Substitutions in a helical minibinder against an archaeal DUF3368 protein

The target is an archaeal DUF3368 domain-containing protein: MRILIDSSTLIALAKIGELGILKRIFGTIHITTKIKDEILKSDSPEEEIIKEALDTWIQVLDFKGEPVELRKYGLDLGEASLFLVASSNDRLIINESNARRFAESKGLRYTGLIGLLVAAVKTNKIPNEGAIEILNKLAKGDFRISSDLYIWARTEITKSNT

The starting binder is an 88-residue miniprotein: DEDTENLIEMYDIMQEMMEAMDEEVEKVKKKNKKITKDVLEKIYNDILSYKKDFFEKFKKDEGKKFLYKELKKQSKKFLKNYEKKYGV

Here is the predicted structure of the unmutated complex.
């Protein structure tokens, strides 16, 4: 099963220095050539962290078709490129409501970053305290988390496994 | 592995339901309407209906039956927490 990730998830985790949790949870993740190009054109501090991962544990997929044709569904070009390569055996890590609705309409598996973080704690991939730190760093940055979602995630992370 | 994927699915459904609830509550607020118990219950039931196929998938799979029970438990707490938040 391939794990396909959008640029916003990679950038958000790289900005807080926690890109490595994806390797810990999944081992290998996949992006498209479109997403790679978008990230490398940003000229941002997190670009170097992502470049190092691209040499080792992030795989790049080529795609066929025109991402621009999917923008009518409210998808950006990076997201559209993921859907051009995705199959029923893949799981997409996507957070935007339009992208999640499109994935559901195509019968594709998808997961948001916050739900993934909680699940990683419950499966002992990440310790509770580390996950709280990641959640707090995400909430302070550009990643959108509602107060209710933050409270729920924090509660589930700190809850005993019994 | 299988346990990780099952928990990912369960917690993602909870995330989606909370985000959908937040969006629909904001639409009601933009119309200058009060957030009542009936409004919250209608939104919640609409969200459950939309996610019915996911709930049935867990219910029918013997290996996922405990996830179905936890998902039901979380869904009931979810509605109760919103009713408490709005004092209804």
């Amino acid at each position: 099963m391939r794990i396909l990730i959008d640029s916003s998830t990679l950038i958000a985790l790289a900005k807080i220095g926690e890109l490595g949790i994806l390797k810990r949870i999944f081992g290998t993740i996949h992006i498209t050539t479109k997403i790679k190009d978008e990230i490398l054109k940003s000229d941002s501090p997190e670009e170097e962290i992502i470049k190092e991962a691209l040499d080792t544990w992030i795989q790049v997929l080529d795609f066929k078709g025109e991402p621009v044709e999917l923008r009518k569904y409210g998808l950006d070009l990076g997201e559209a490129s993921l859907f051009l390569v995705a199959s029923s055996n893949d799981r997409l890590i996507i957070n935007e409501s339009n992208a999640r609705r499109f994935a559901e309409s195509k019968g594709l598996r998808y997961t948001g970053l916050i739900g993934l973080l909680v699940a990683a704690v419950k499966t002992n991939k990440i310790p509770n305290e580390g996950a709280i730190e990641i959640l707090n760093k995400l909430a302070k940055g550009d990643f959108r988390i509602s107060s209710d979602l933050y409270i729920w995630a924090r509660t589930e992370i700190t809850k005993s496994n019994t | 592995d299988e346990d990780t994927e099952n928990l990912i699915e369960m917690y993602d459904i909870m995330q989606e339901m909370m985000e959908a609830m937040d969006e629909e509550v904001e639409k009601v607020k933009k119309k200058n309407k009060k957030i009542t118990k009936d409004v919250l219950e209608k939104i919640y039931n609409d969200i459950l209906s939309y996610k019915k196929d996911f709930f049935e998938k867990f219910k029918k799979d013997e290996g996922k039956k405990f996830l179905y029970k936890e998902l039901k438990k979380q869904s009931k707490k979810f509605l109760k927490n919103y009713e408490k938040k709005y004092g209804v």

The site is largely helical. Target residues Gly115, Val118, Ala119, Leu149 and Trp152 make a mostly nonpolar surface, with charged residues such as Arg100, Glu104, Lys122, Asp148 and Glu156 around it. The binder lays its first helix across this surface, and its second and third helices touch the edges. All the structures and changes in binding described here are computed, and none has been measured. Each design is made from the best design so far and compared with it.

In silico, the first design, Tyr11Val with Met18Leu, should lower affinity for the target. Binder Tyr11 starts out against the target's Gly115, Val118, Ala119, Lys122, Trp152 and Glu156, while binder Met18 rests on Leu149 and Trp152. The variant has no reliable docked structure, so its contacts cannot be read. Valine is much smaller than tyrosine and less suited to a helix, which may matter, but either substitution could be responsible.

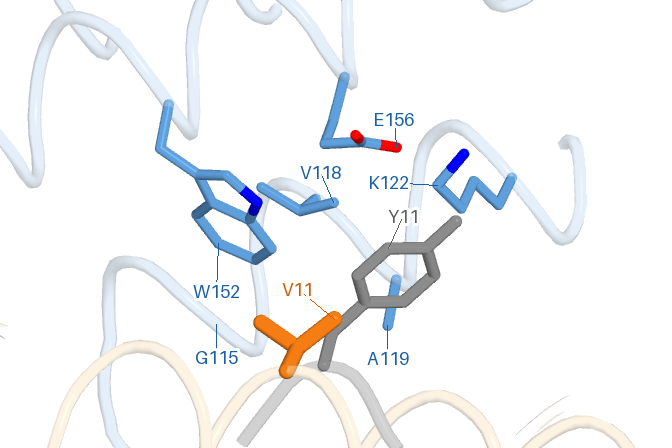
Tyr11Val, with the old side chain in gray, the new one in orange and target residues including Val118, Lys122 and Trp152 in blue. In every panel, a dashed line is a polar contact in that particular model; the text counts only contacts that most of the models share.

For Leu7Ile with Glu16Asp, the predicted outcome is a gain of affinity. Binder Leu7 touches the target's Thr123, and isoleucine adds Ala119. Asp16 keeps the glutamate's salt bridge to target Arg100 and its hydrogen bond to Tyr110, though it stops packing against Arg100 and is still near the like charge of Glu104. Better nonpolar packing at 7 or a less flexible acid at 16 could explain the gain. Both are carried forward.

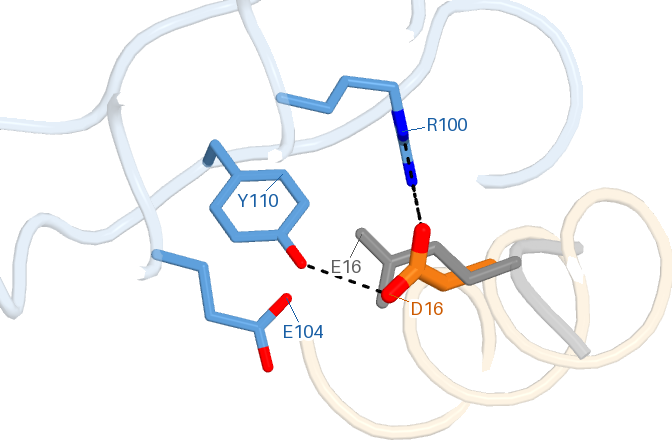
Glu16Asp beside target Arg100, Glu104 and Tyr110.

In the Lys77Glu variant, predicted recognition of the target is about equal to that of the best design so far. In this background neither lysine nor glutamate at 77, on the binder's third helix, holds a steady contact with the target, which probably explains why reversing the charge does so little. Binder Glu70 loses a salt bridge to target Lys159 and binder Tyr82 a hydrogen bond to Asp148, at no evident cost. Lys77 stays.

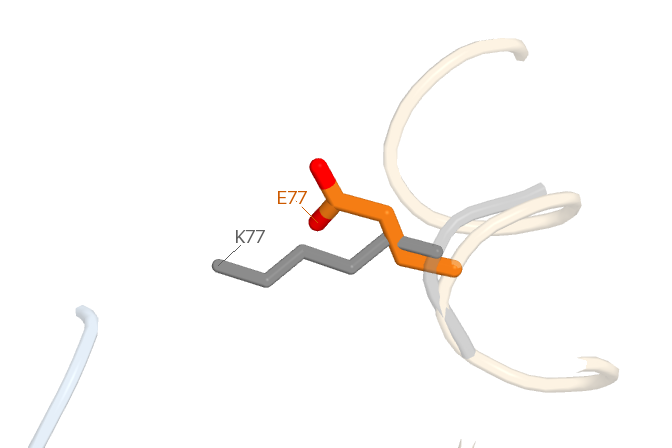
Lys77Glu, with no target residue near enough to be drawn.

Were the binder to take on Tyr11Asn and Gln15His, the expected result would be a loss of binding. Asn11 hydrogen bonds to the backbone of target Gly115 but gives up Ala119, Lys122 and Glu156. Binder Gln15 normally hydrogen bonds to the backbone of target Ile114 and Gly115, whereas histidine turns to Arg100 instead. The new bonds apparently do not make up for the lost packing and the glutamine's hold on the backbone. Neither substitution is kept.

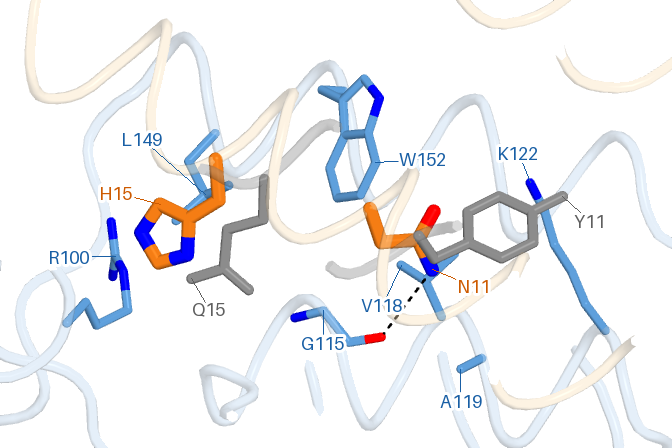
Tyr11Asn and Gln15His among target residues including Arg100, Gly115, Leu149 and Trp152.

Set against the best design so far, the Met18Phe variant has far superior predicted binding. Phenylalanine touches the same target residues as methionine, namely Asp148, Leu149 and Trp152, so new partners at this position do not explain it. My inference is that a broad, rigid aromatic ring fits against the leucine and tryptophan better than a flexible chain does. Binder Glu5 also picks up a salt bridge to target Arg109. With only one substitution made, the credit goes to Phe18, which is carried forward.

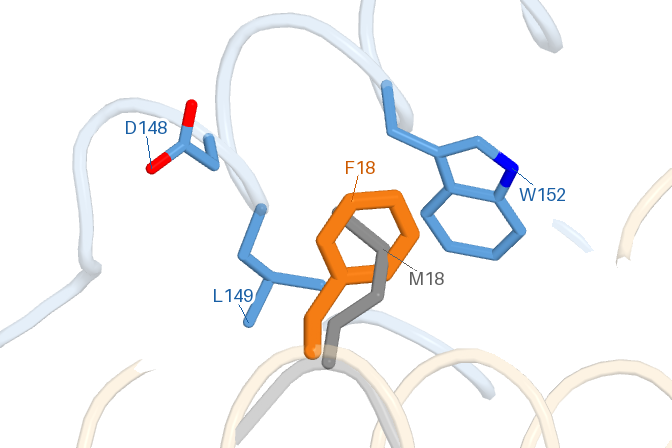
Met18Phe against target Asp148, Leu149 and Trp152.

With Tyr11Glu and Phe18Val, modelled engagement of the target wanes. Glu11 keeps the tyrosine's neighbors and forms a salt bridge with target Lys122, but it also puts a negative charge on a largely nonpolar patch, close to Glu156. Val18 reaches the same residues as phenylalanine with much less surface to offer. Either could outweigh the salt bridge, and both are discarded.

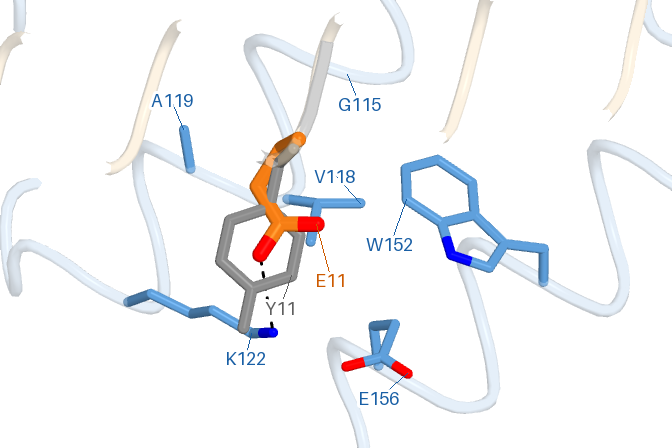
Tyr11Glu with target residues including Val118, Lys122, Trp152 and Glu156.

In silico, combining Asp12Gly, Asp22His and Lys77Glu should raise affinity. Binder Asp12 has a salt bridge to target Arg100 and a hydrogen bond to the backbone of Gly112, and glycine gives up both and only grazes Thr111. His22 packs against target Ser146, which the aspartate hardly reaches, and removes an acid from the vicinity of Asp148. Lys77 by now sits near target Lys159, so glutamate turns a repulsion into a salt bridge, albeit close to Glu156.

Binder Ile8, Gln15 and Glu19 also gain packing on target Phe26, Ile114 and Arg100, respectively, perhaps because glycine lets the helix settle differently. Lys77Glu alone was neutral in an earlier background, and the gain cannot be assigned to any one of the three. All are carried forward.

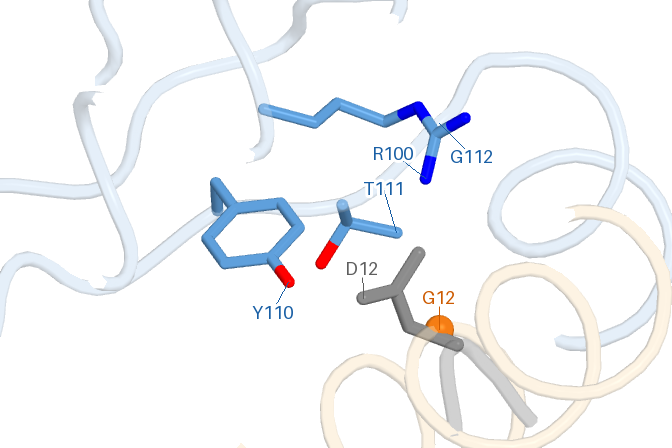
Asp12Gly near target Arg100, Tyr110, Thr111 and Gly112.

For Tyr11Leu, Asp16Pro and Phe18Ile together, the prediction is a large loss of affinity. Leu11 retains target Val118, Ala119 and Trp152 but misses Gly115 and Lys122. Pro16 touches target Arg100 and Tyr110 without the aspartate's salt bridge or hydrogen bond, and a proline in mid-helix is likely to strain the backbone. Ile18 keeps its neighbors but lacks the ring. There are several plausible costs here, and none of the substitutions is kept.

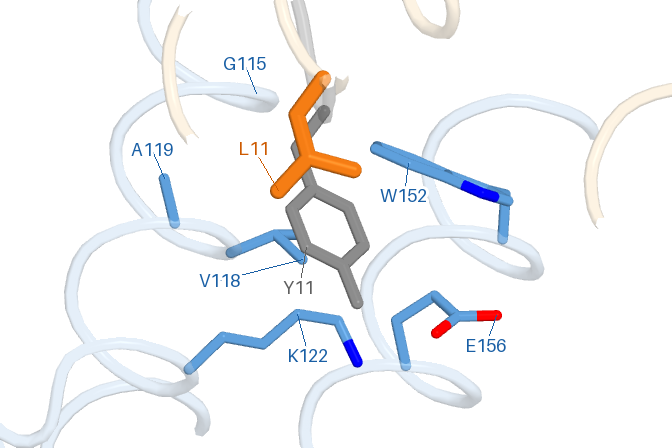
Tyr11Leu facing target residues including Gly115, Val118, Ala119 and Trp152.

In the variant with His22Asp and Gln74Glu, predicted recognition is poorer than in the best design so far. Asp22 hydrogen bonds to target Ser146 but lies near Asp148. Binder Gln74 hydrogen bonds to both Trp152 and Glu156 of the target, and glutamate keeps only the bond to tryptophan, since its charged carboxylate has no hydrogen to donate. Each substitution puts an acid beside a target acid, a likely reason for the decline. His22 and Gln74 stay.

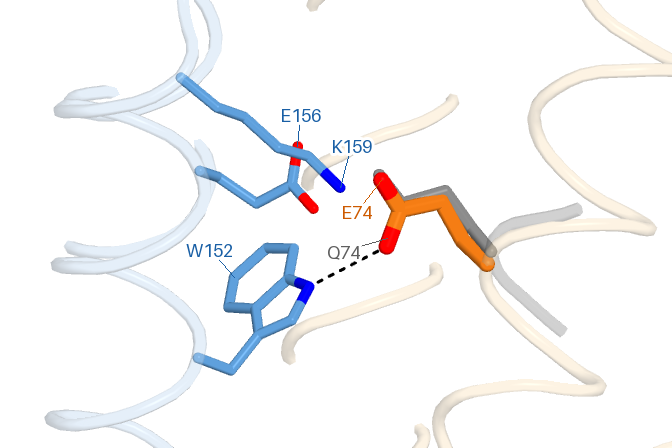
Gln74Glu beside target Trp152, Glu156 and Lys159.

Introducing Glu5Met and Glu19Leu would be expected to weaken binding. Met5 keeps the contact with target Met1 and adds Phe26, but forfeits the glutamate's salt bridge to Arg91. Leu19 packs on target Arg100 as Glu19 does, without the complementary charge. This suggests that acids serve better than extra nonpolar surface near these arginines, although the two effects cannot be separated. Both glutamates remain.

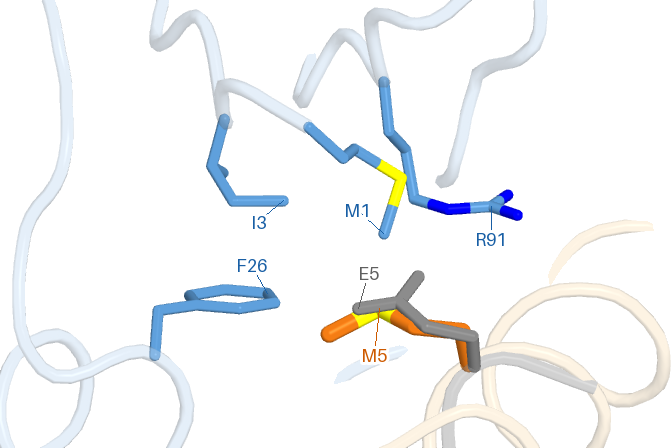
Glu5Met near target Met1, Ile3, Phe26 and Arg91.

Compared with the best design so far, the variant with Ile7Met, Met14Lys and Phe18Ile is far inferior in computed binding. Met7 touches target Thr123 but loses Ala119. Lys14 lies against target Trp152 as methionine does, but brings a charge that may be costly to bury there. Ile18 again replaces the ring beside Leu149 and Trp152. The nonpolar fit probably suffers in more than one place, and all three are dropped.

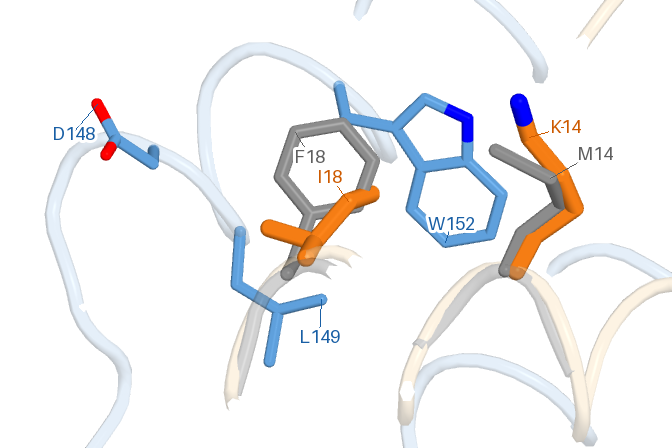
Phe18Ile and Met14Lys with target Asp148, Leu149 and Trp152.

Predicted engagement of the target falls off with Gln15His and Phe18Leu. This time His15 stays in the glutamine's place and hydrogen bonds to the backbone of target Gly115, but not to that of Ile114. Leu18 holds target Leu149 and Trp152 and loses Asp148. Each looks like an incomplete substitute for the side chain it replaces, and neither is retained.

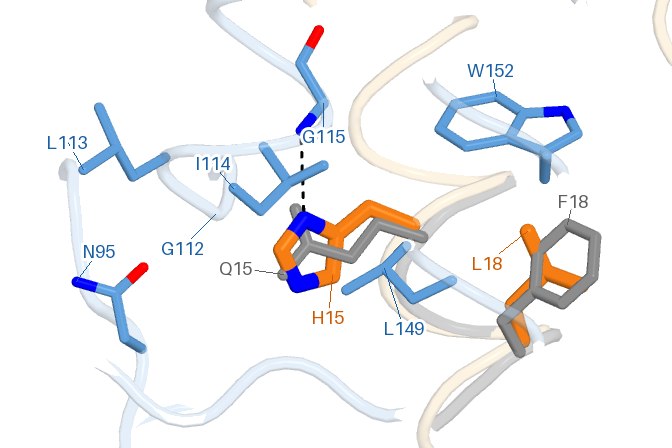
Gln15His and Phe18Leu among target residues including Ile114, Gly115, Leu149 and Trp152.

In silico, Phe18Ile on its own should lower affinity. Isoleucine still touches target Asp148, Leu149 and Trp152, while binder Lys85 loses its packing on Asp148 and binder Tyr50 its packing on Glu104. As with methionine, reaching the same neighbors is not enough, which points to the ring's size and shape. The loss is less severe than in the two triple variants containing Ile18, so their other substitutions probably added to the damage. Phe18 stays.

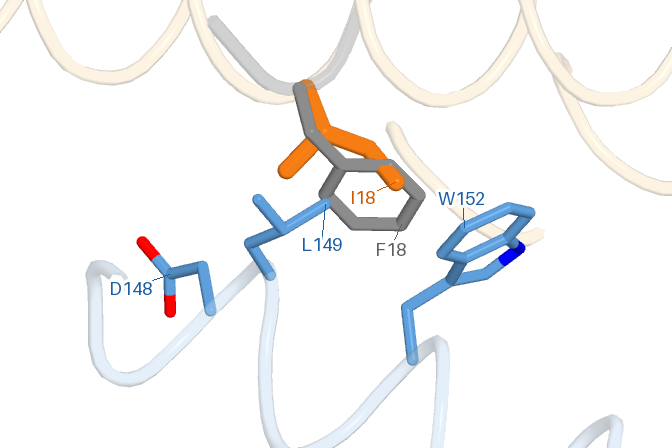
Phe18Ile against target Asp148, Leu149 and Trp152.

For Thr4Arg with Glu23Met, the forecast is essentially no change in affinity. Arg4 keeps the threonine's contact with target Thr123 and reaches Lys125, gaining packing but meeting a like charge. Met23 packs on target Arg101 in place of the glutamate's salt bridge to it and hydrogen bond to Ser97. These outlying positions may be tolerant, or the gains and losses may cancel. The best design so far is unchanged.

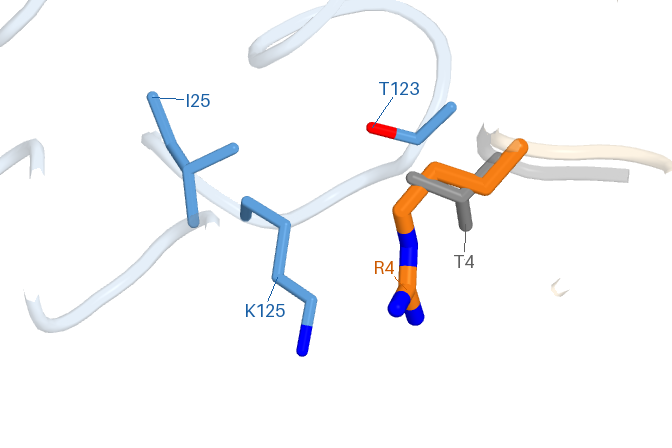
Thr4Arg near target Ile25, Thr123 and Lys125.

Were the binder to adopt Tyr11Leu and Tyr82Glu, the modelled result would be a large loss of binding. Here Leu11 touches all the same target residues as tyrosine, though with a smaller side chain. Binder Tyr82 packs on and hydrogen bonds to target Asp148, and glutamate replaces both interactions with a like charge. Binder His22 also loses touch with Ser146. Repulsion at 82 and a poorer fit at 11 are both plausible causes, and the tyrosines stay.

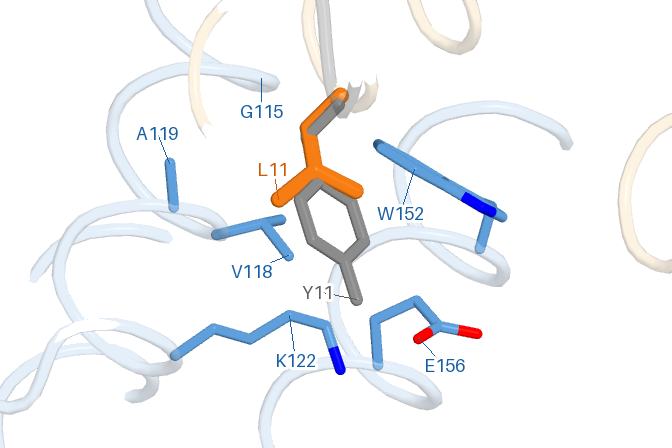
Tyr11Leu with target residues including Gly115, Val118, Lys122 and Trp152.

The best design overall carries Leu7Ile, Asp12Gly, Glu16Asp, Met18Phe, Asp22His and Lys77Glu. It has a confidently modelled interface and is predicted to bind far better than the starting design.

Its sequence is: DEDTENIIEMYGIMQDMFEAMHEEVEKVKKKNKKITKDVLEKIYNDILSYKKDFFEKFKKDEGKKFLYKELKKQSKEFLKNYEKKYGV

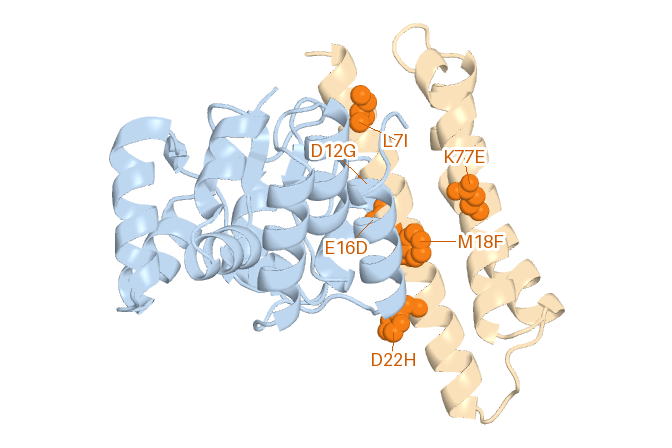
The whole final complex, with the target in pale blue, the binder in pale orange and the side chains that differ from the start as orange spheres.

For this target, the predictions favor aromatic side chains on the binder's first helix. The firmest evidence is for phenylalanine at 18, against target Leu149 and Trp152. Tyrosine at 11, over Gly115, Val118 and Ala119, also looks important, since every design replacing it fares worse, although it is never changed alone. Around these, the favored binder has nonpolar Ile7, Ile8 and Met14, with Gln15 bonding to the target backbone at Ile114 and Gly115. Glycine at 12 is accommodated despite the salt bridge it gives up.

At the edges, the predictions favor binder acids at 5, 16 and 19 near target Arg91 and Arg100, and His22, Gln74 and Tyr82 along the acidic side formed by Asp148 and Glu156. These preferences come from combined substitutions and are less certain. The things to avoid appear to be aliphatic replacements for the rings at 11 and 18, charges at 11 or 14, proline within the first helix, and acids near Asp148 or Glu156 with no positive partner to offset them.